Interviewer: The target is a bacterial nucleotide-binding protein: MITSVDTNIILDLLIPGEPFSESSKVLLDRHLAKGKLIICEVVFAELAAGFPTEEELGCFLADTGMKVVSSNDRALFLAGSRWAEYSRRSARSRLLCGKCGHAFEVSCPECGTILGKRLHVLADFLIGAHALVQADCLLSRDLGLYRTYFADLKVVNSI

The starting nanobody, numbered sequentially, is: DVQLVESGGGLVQPGGSLRLSCAASGDISSFDAMGWYRQAPGKQRELVATIMRRGSTHYADSVKGRFTISRDNAKNTVYLQMNSLRPEDTAVYYCNADRIDDSGNEVEYWGQGTLVTVSS

Predicted starting complex, target first:
Amino acid sequence: MITSVDTNIILDLLIPGEPFSESSKVLLDRHLAKGKLIICEVVFAELAAGFPTEEELGCFLADTGMKVVSSNDRALFLAGSRWAEYSRRSARSRLLCGKCGHAFEVSCPECGTILGKRLHVLADFLIGAHALVQADCLLSRDLGLYRTYFADLKVVNSI
Amino acid sequence: DVQLVESGGGLVQPGGSLRLSCAASGDISSFDAMGWYRQAPGKQRELVATIMRRGSTHYADSVKGRFTISRDNAKNTVYLQMNSLRPEDTAVYYCNADRIDDSGNEVEYWGQGTLVTVSS
Repeated sequence: MITSVDTNIILDLLIPGEPFSESSKVLLDRHLAKGKLIICEVVFAELAAGFPTEEELGCFLADTGMKVVSSNDRALFLAGSRWAEYSRRSARSRLLCGKCGHAFEVSCPECGTILGKRLHVLADFLIGAHALVQADCLLSRDLGLYRTYFADLKVVNSI
Repeated sequence: DVQLVESGGGLVQPGGSLRLSCAASGDISSFDAMGWYRQAPGKQRELVATIMRRGSTHYADSVKGRFTISRDNAKNTVYLQMNSLRPEDTAVYYCNADRIDDSGNEVEYWGQGTLVTVSS
């Protein structure tokens, strides 16, 4: 079994006091016993933000049994296709306040362009497509986007 | 509740062949993965082979080219064809299945095991 791992599962192991750290460890250990753990280049890049050197990240991945497997052209094309579907459904979506949920529009004060949310979640589409094409399932705490745009992907968040 | 029952274990000479069967009490097409694990005396249980719902297969390096996993959905059965058997293949062989629900919960099922002995 080939299992792809999302950044949030790995961060659960790295952040002190994280409430999901034990469950994410158990989930990783089970899937390592079932076969291979892989991460895509996007997950590698997101992890790199938290490591002082490439060597230290490389040692962490070796110690945890995770291997980097780069996205192939089929995965990249699929990512673009699912992201295009998302962008069509999300066109003209208003921004939401994170505190109160009020919907509003934001314009650039220099040119008047209304700011959209189209750039949101490209990384998640790359991760989902890589897992669907090059793995058998994805380990992730975030089901929402994958449930909607990758219904054909099996996502595991708990045992 | 799903039950898995292994059969086809036994005594065989080195270089011989056996076919293990795992019969499920339910529809095996509903599982996301099925596979075979083995446990030799004094060792931890280890993966042998898996077959995914979509038909992809995976093998431990120690059995690649000698063992073949397959399934028959009409018979609700998963098979392990073991060729070119070696004394180090001696173990109890367990059938395994798992299912991932819409909430991302993973549930595993195990058989009782069947003994394979490879000895002169």

Designer: All structures and binding outcomes here are computed, not measured.

Interviewer: What does p.Asn105Thr do in the nanobody's CDR3?

Designer: It is predicted to strengthen binding and becomes the incumbent. Threonine keeps asparagine's hydrogen bond to target Ser158 and adds contact with Ile159, whose hydrophobic side chain probably suits its methyl group.

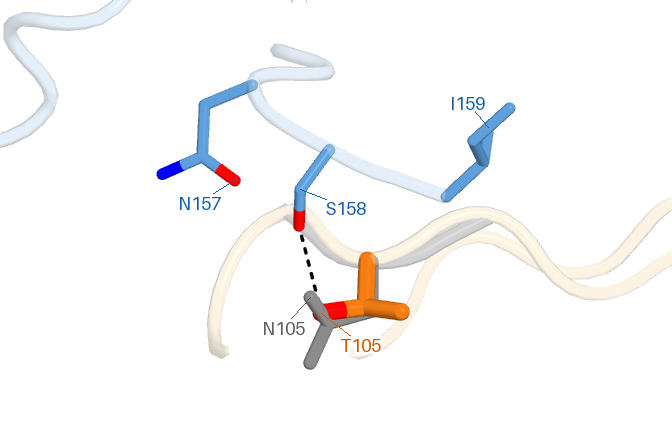
Mutation p.Asn105Thr beside target Asn157, Ser158 and Ile159, with the old side chain gray, the new orange and the target blue. The close-ups each come from a single predicted structure, whose polar contacts are dashed; the discussion ignores those that don't recur across predictions.

Interviewer: And next door, p.Gly104Asp?

Designer: The modelled interface deteriorates sharply. Glycine's backbone hydrogen-bonds to the backbone of target Asn157 and Ser158. Aspartate instead touches Leu143 and forms a salt bridge with Arg147, while binder Asp102 and Ser103 lose their backbone bonds. A side chain here seems to disturb the loop's fit.

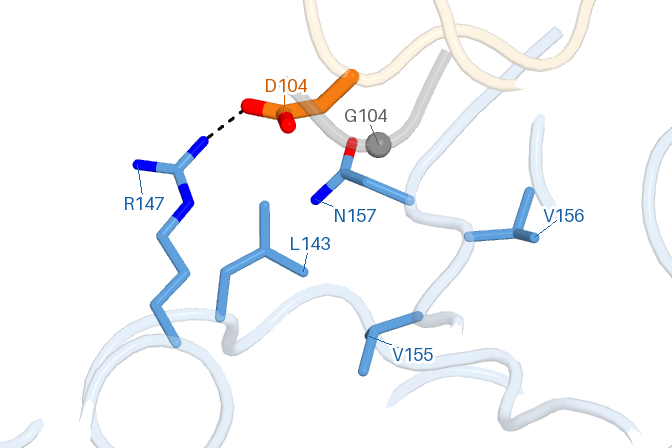
Mutation p.Gly104Asp with target Leu143, Arg147 and Asn157.

Interviewer: What about p.Gly104Ile, p.Thr105Ser and p.Glu108Ser together?

Designer: They score far below the incumbent, and the nanobody cannot be placed reliably. They replace the glycine, remove threonine's methyl and give up binder Glu108's salt bridges to target Arg30 and Lys34. Any of these could be responsible.

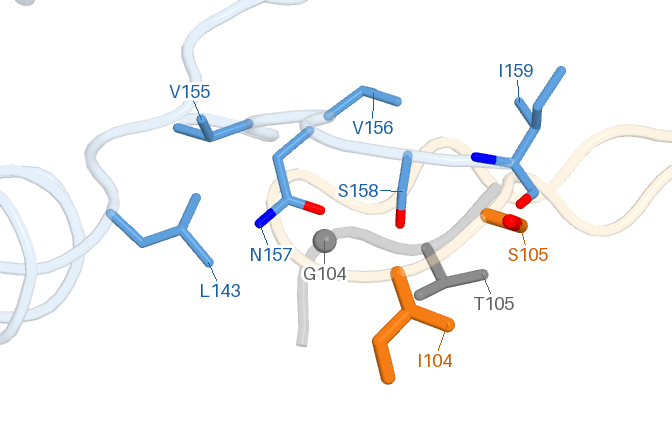
Mutations p.Gly104Ile and p.Thr105Ser, overlaid on the earlier pose, near target Val156 through Ile159.

Interviewer: How does p.Ile100Tyr fare in CDR3?

Designer: It is predicted to weaken binding greatly, leaving the pose uncertain. Isoleucine rests against Val156 on a target strand, where an aromatic ring may be too bulky.

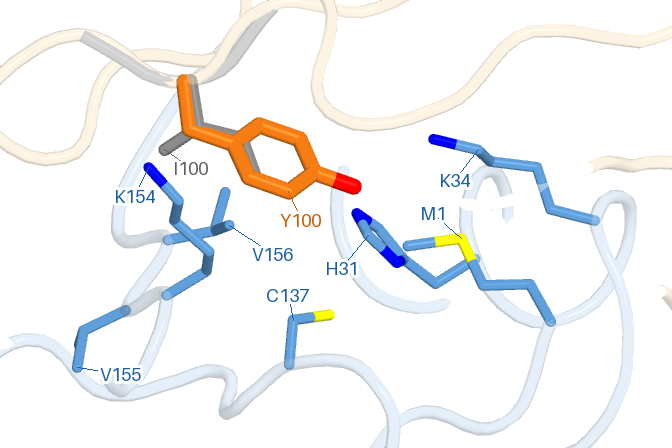
Mutation p.Ile100Tyr amid target Lys34, Lys154 and Val156.

Interviewer: And p.Asp102Glu, in the same loop?

Designer: It scores about level, so the incumbent stays. Both residues hydrogen-bond to target Arg147 through their backbone, which probably makes side-chain length unimportant.

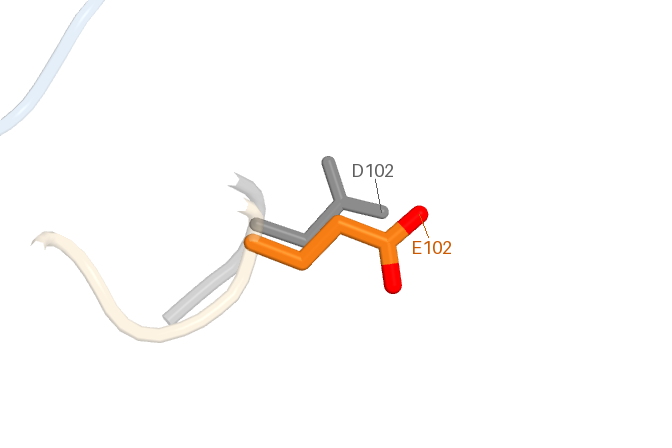
Mutation p.Asp102Glu, with no target residue near enough to draw.

Interviewer: What happens with p.His58Lys in CDR2?

Designer: It comes out far behind in the prediction, with no dependable pose. Histidine lies against target Met1 and Ile2 and hydrogen-bonds to Asp136. Lysine could complement that acid, but presumably cannot reproduce the ring's combination of packing and directed bonding.

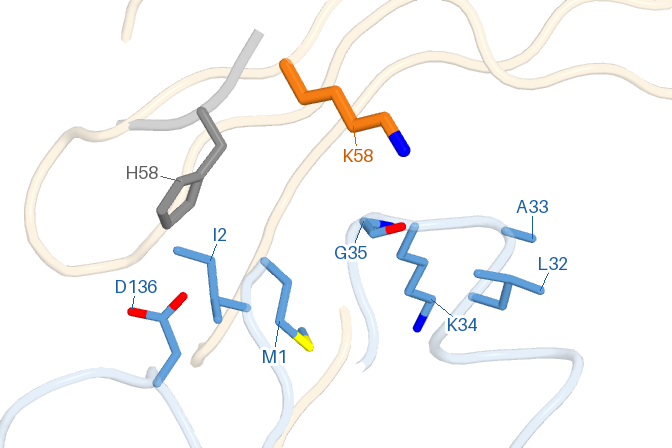
Mutation p.His58Lys near target Met1, Ile2 and Asp136.

Interviewer: What does p.Ile100Asp do?

Designer: It is predicted to destabilize the complex severely, and the placement is again uncertain. A charged group makes a poor partner for target Val156. Taken with tyrosine, this suggests the site prefers a medium-sized aliphatic residue.

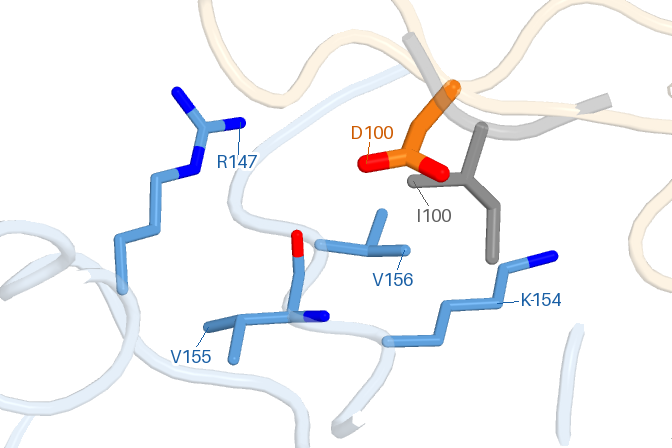
Mutation p.Ile100Asp near target Lys154, Val155 and Val156.

Interviewer: How about p.Asp32Ile in CDR1, with p.Asp98Ser and p.Ser103Asn in CDR3?

Designer: The combination scores far below the incumbent and yields no trustworthy arrangement. Binder Asp32 and Asp98 formed salt bridges with target Lys154 and Lys34 respectively, while Ser103's backbone bonded to target Asn157. Losing the acids may hurt, but the effects cannot be separated.

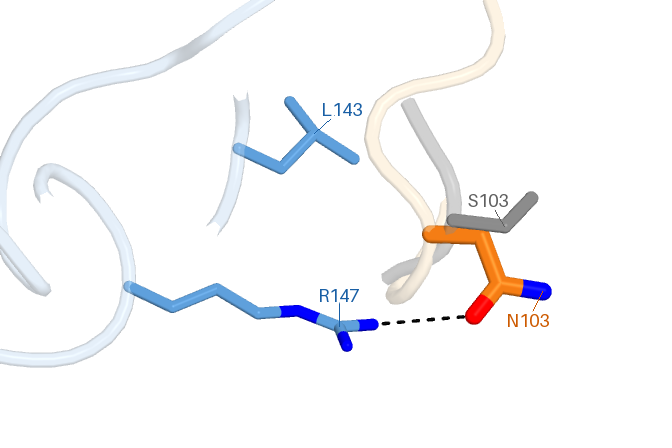
Mutation p.Ser103Asn near target Leu143 and Arg147.

Interviewer: And p.Asp32Glu alone?

Designer: The modelled interface deteriorates. Glutamate still touches target Lys154 but loses the salt bridge, and a new contact between binder Glu106 and target His31 does not compensate. The charge is unchanged, so aspartate's shorter reach seems to matter.

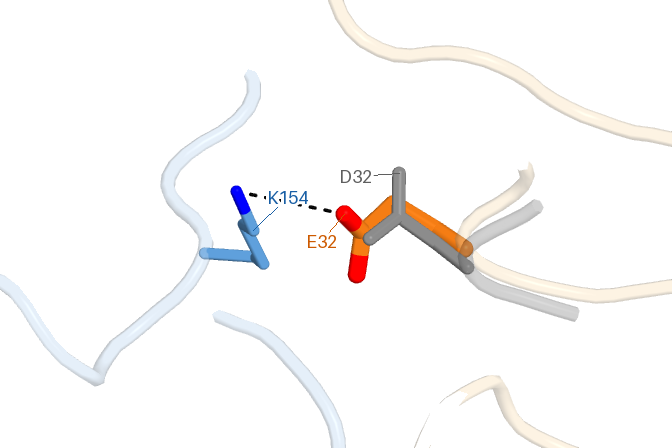
Mutation p.Asp32Glu beside target Lys154.

Interviewer: What about p.Met52Asn in CDR2?

Designer: It is predicted to weaken binding substantially. Methionine lies against target Met1 and Asp136, whereas asparagine hydrogen-bonds to Asp136 but leaves Met1. Binder Ser56 also loses its bond to Asp136, and binder His58 moves from target Met1 and Ile2 toward Gly35 and Lys36. Methionine's long nonpolar chain may hold this patch together.

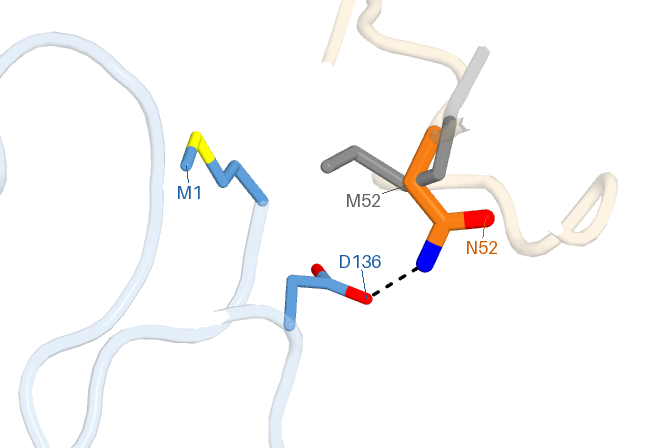
Mutation p.Met52Asn with target Met1 and Asp136.

Interviewer: How do p.Ser56Asn in CDR2, p.Asp98Thr and p.Asp102Asn fare together?

Designer: They come out ahead in the prediction, and all are carried forward. Asn56 keeps serine's hydrogen bond to target Asp136, Thr98 replaces the salt bridge to target Lys34 with a hydrogen bond, and Asn102 only grazes target Leu143 and Arg147. Binder Glu106 gains contact with His31 but loses its bridge to Lys34. These contacts do not explain the gain, and no single mutation can be credited.

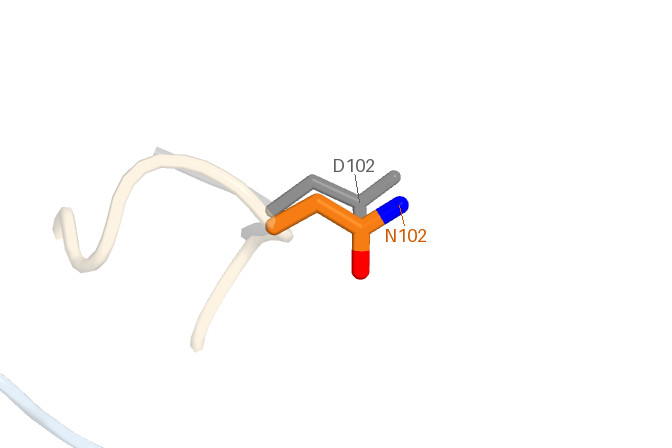
Mutation p.Asp102Asn, with no target residue within drawing range.

Interviewer: What about p.Thr98Trp, p.Asn102Asp and p.Thr105Gln?

Designer: The prediction is essentially unchanged, and the incumbent stands. Tryptophan trades the bond to target Lys34 for contact with Met1, Cys137 and Val156, and Asp102 restores the backbone bond to Arg147. However, Gln105 loses its bond to Ser158 and merely brushes Ile159, while binder Ser103, Gly104 and Glu106 lose backbone bonds to the target's tail. Gains and losses may cancel.

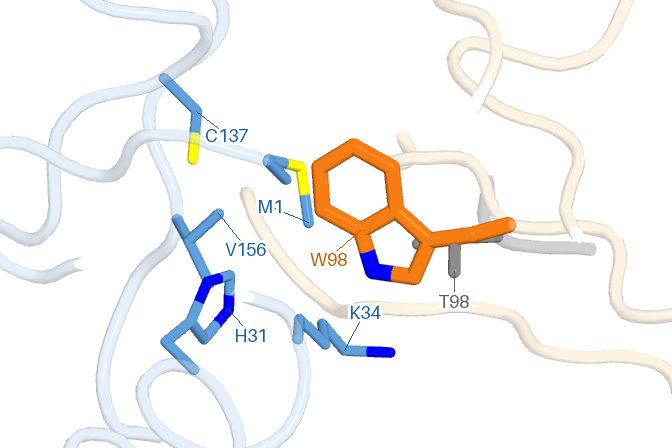
Mutation p.Thr98Trp among target Met1, Lys34, Cys137 and Val156.

Interviewer: And p.Asn56Tyr, p.Asn96Tyr and p.Asn102Trp?

Designer: This trial is predicted to destabilize the complex greatly, with no reliable pose. Binder Asn56 bonded to target Asp136, while CDR3's Asn96 only skimmed Lys34, and Asn102 skimmed Leu143 and Arg147. The large rings may crowd the interface, though which matters is unclear.

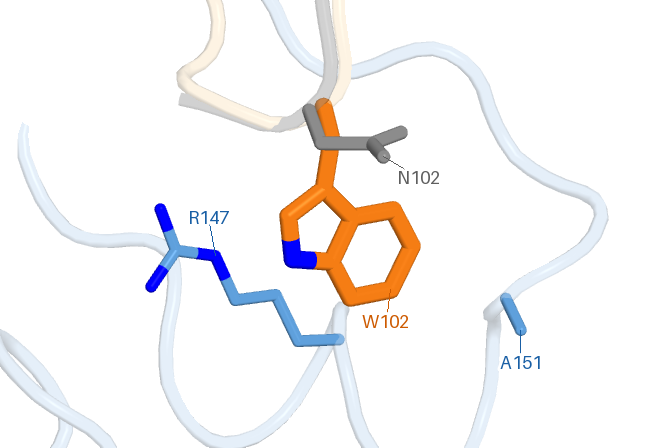
Mutation p.Asn102Trp near target Arg147 and Ala151.

Interviewer: What does p.Thr50Asp do in CDR2?

Designer: The modelled interface improves, making this the incumbent. In the preceding incumbent, threonine makes only glancing contact with target Met1 and Lys34. Aspartate hydrogen-bonds to Met1's backbone, and the binder's framework Tyr37 gains contact with Lys34. A carboxylate plausibly suits the positive charge around that lysine and the chain's amino terminus.

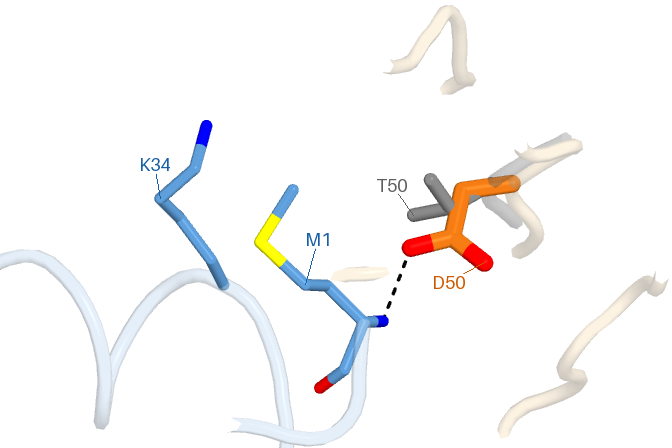
Mutation p.Thr50Asp with target Met1 and Lys34.

Interviewer: And p.Met52Leu?

Designer: It scores below the incumbent. Leucine keeps contact with target Asp136 but loses Met1, and binder Tyr37 parts from target Lys34. Asparagine also lost Met1, so methionine's reach and flexibility appear to matter beyond hydrophobicity.

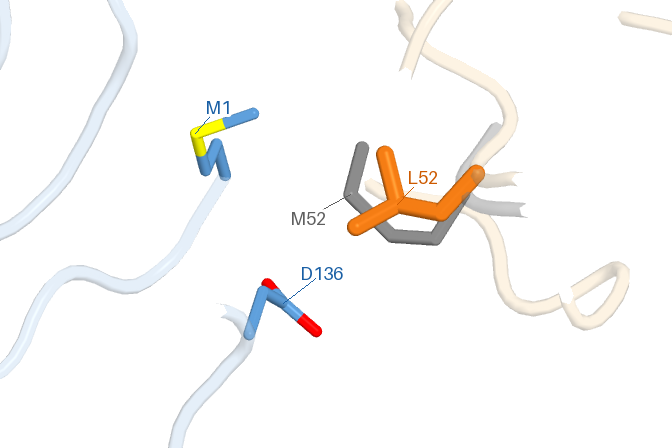
Mutation p.Met52Leu beside target Met1 and Asp136.

Interviewer: What happens with p.Thr105Arg, p.Glu106Arg and p.Glu108Arg?

Designer: They come out far behind in the prediction, without a credible pose. Binder Thr105 engaged target Ser158 and Ile159. Glu106 formed a salt bridge with target Arg30, bonded to His31 and Ser158, and touched Val156, while Glu108 bridged to Arg30 and Lys34. Arginines facing that basic helix probably meet repulsion, though no mutation is isolated.

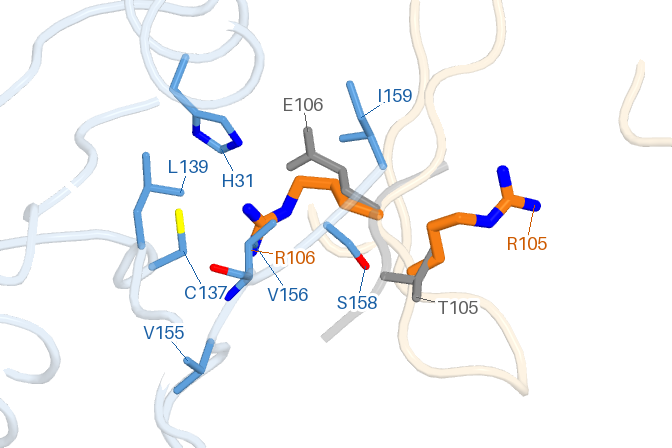
Mutations p.Glu106Arg and p.Thr105Arg, overlaid on the earlier pose, near target His31, Val156, Ser158 and Ile159.

Interviewer: Which design is best overall?

Designer: The one carrying p.Thr50Asp, p.Ser56Asn, p.Asp98Thr, p.Asp102Asn and p.Asn105Thr. It scores far above the start, with a confidently predicted interface: DVQLVESGGGLVQPGGSLRLSCAASGDISSFDAMGWYRQAPGKQRELVADIMRRGNTHYADSVKGRFTISRDNAKNTVYLQMNSLRPEDTAVYYCNATRIDNSGTEVEYWGQGTLVTVSS

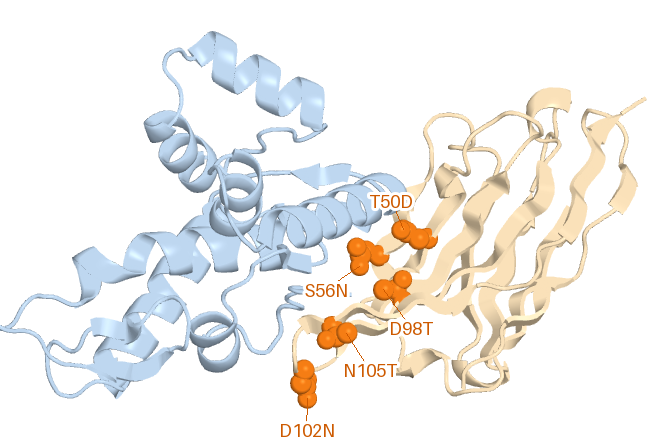
The final complex, with the target pale blue, the binder pale orange and the changed side chains as orange spheres.

Interviewer: What does this target want from a binder?

Designer: The predictions favor a CDR3 that pairs its backbone with the target's tail, using glycine at 104, threonine at 105 against Ser158 and Ile159, and isoleucine at 100 against Val156. They favor aspartate at binder position 32 for target Lys154, and probably glutamates at 106 and 108 for the helix bearing Arg30 and Lys34.

Around target Met1 and Asp136, they favor binder Asp50, a flexible Met52, the ring of His58 and a small hydrogen-bonding residue at 56. Binder positions 98 and 102 look more tolerant.

They disfavor a side chain at 104, a ring or an acid at 100, a longer acid at 32, shorter residues at 52, lysine at 58 and, tentatively, positive charges facing the basic helix. A new polar contact seems a poor trade when it costs the packing or backbone bonds around it.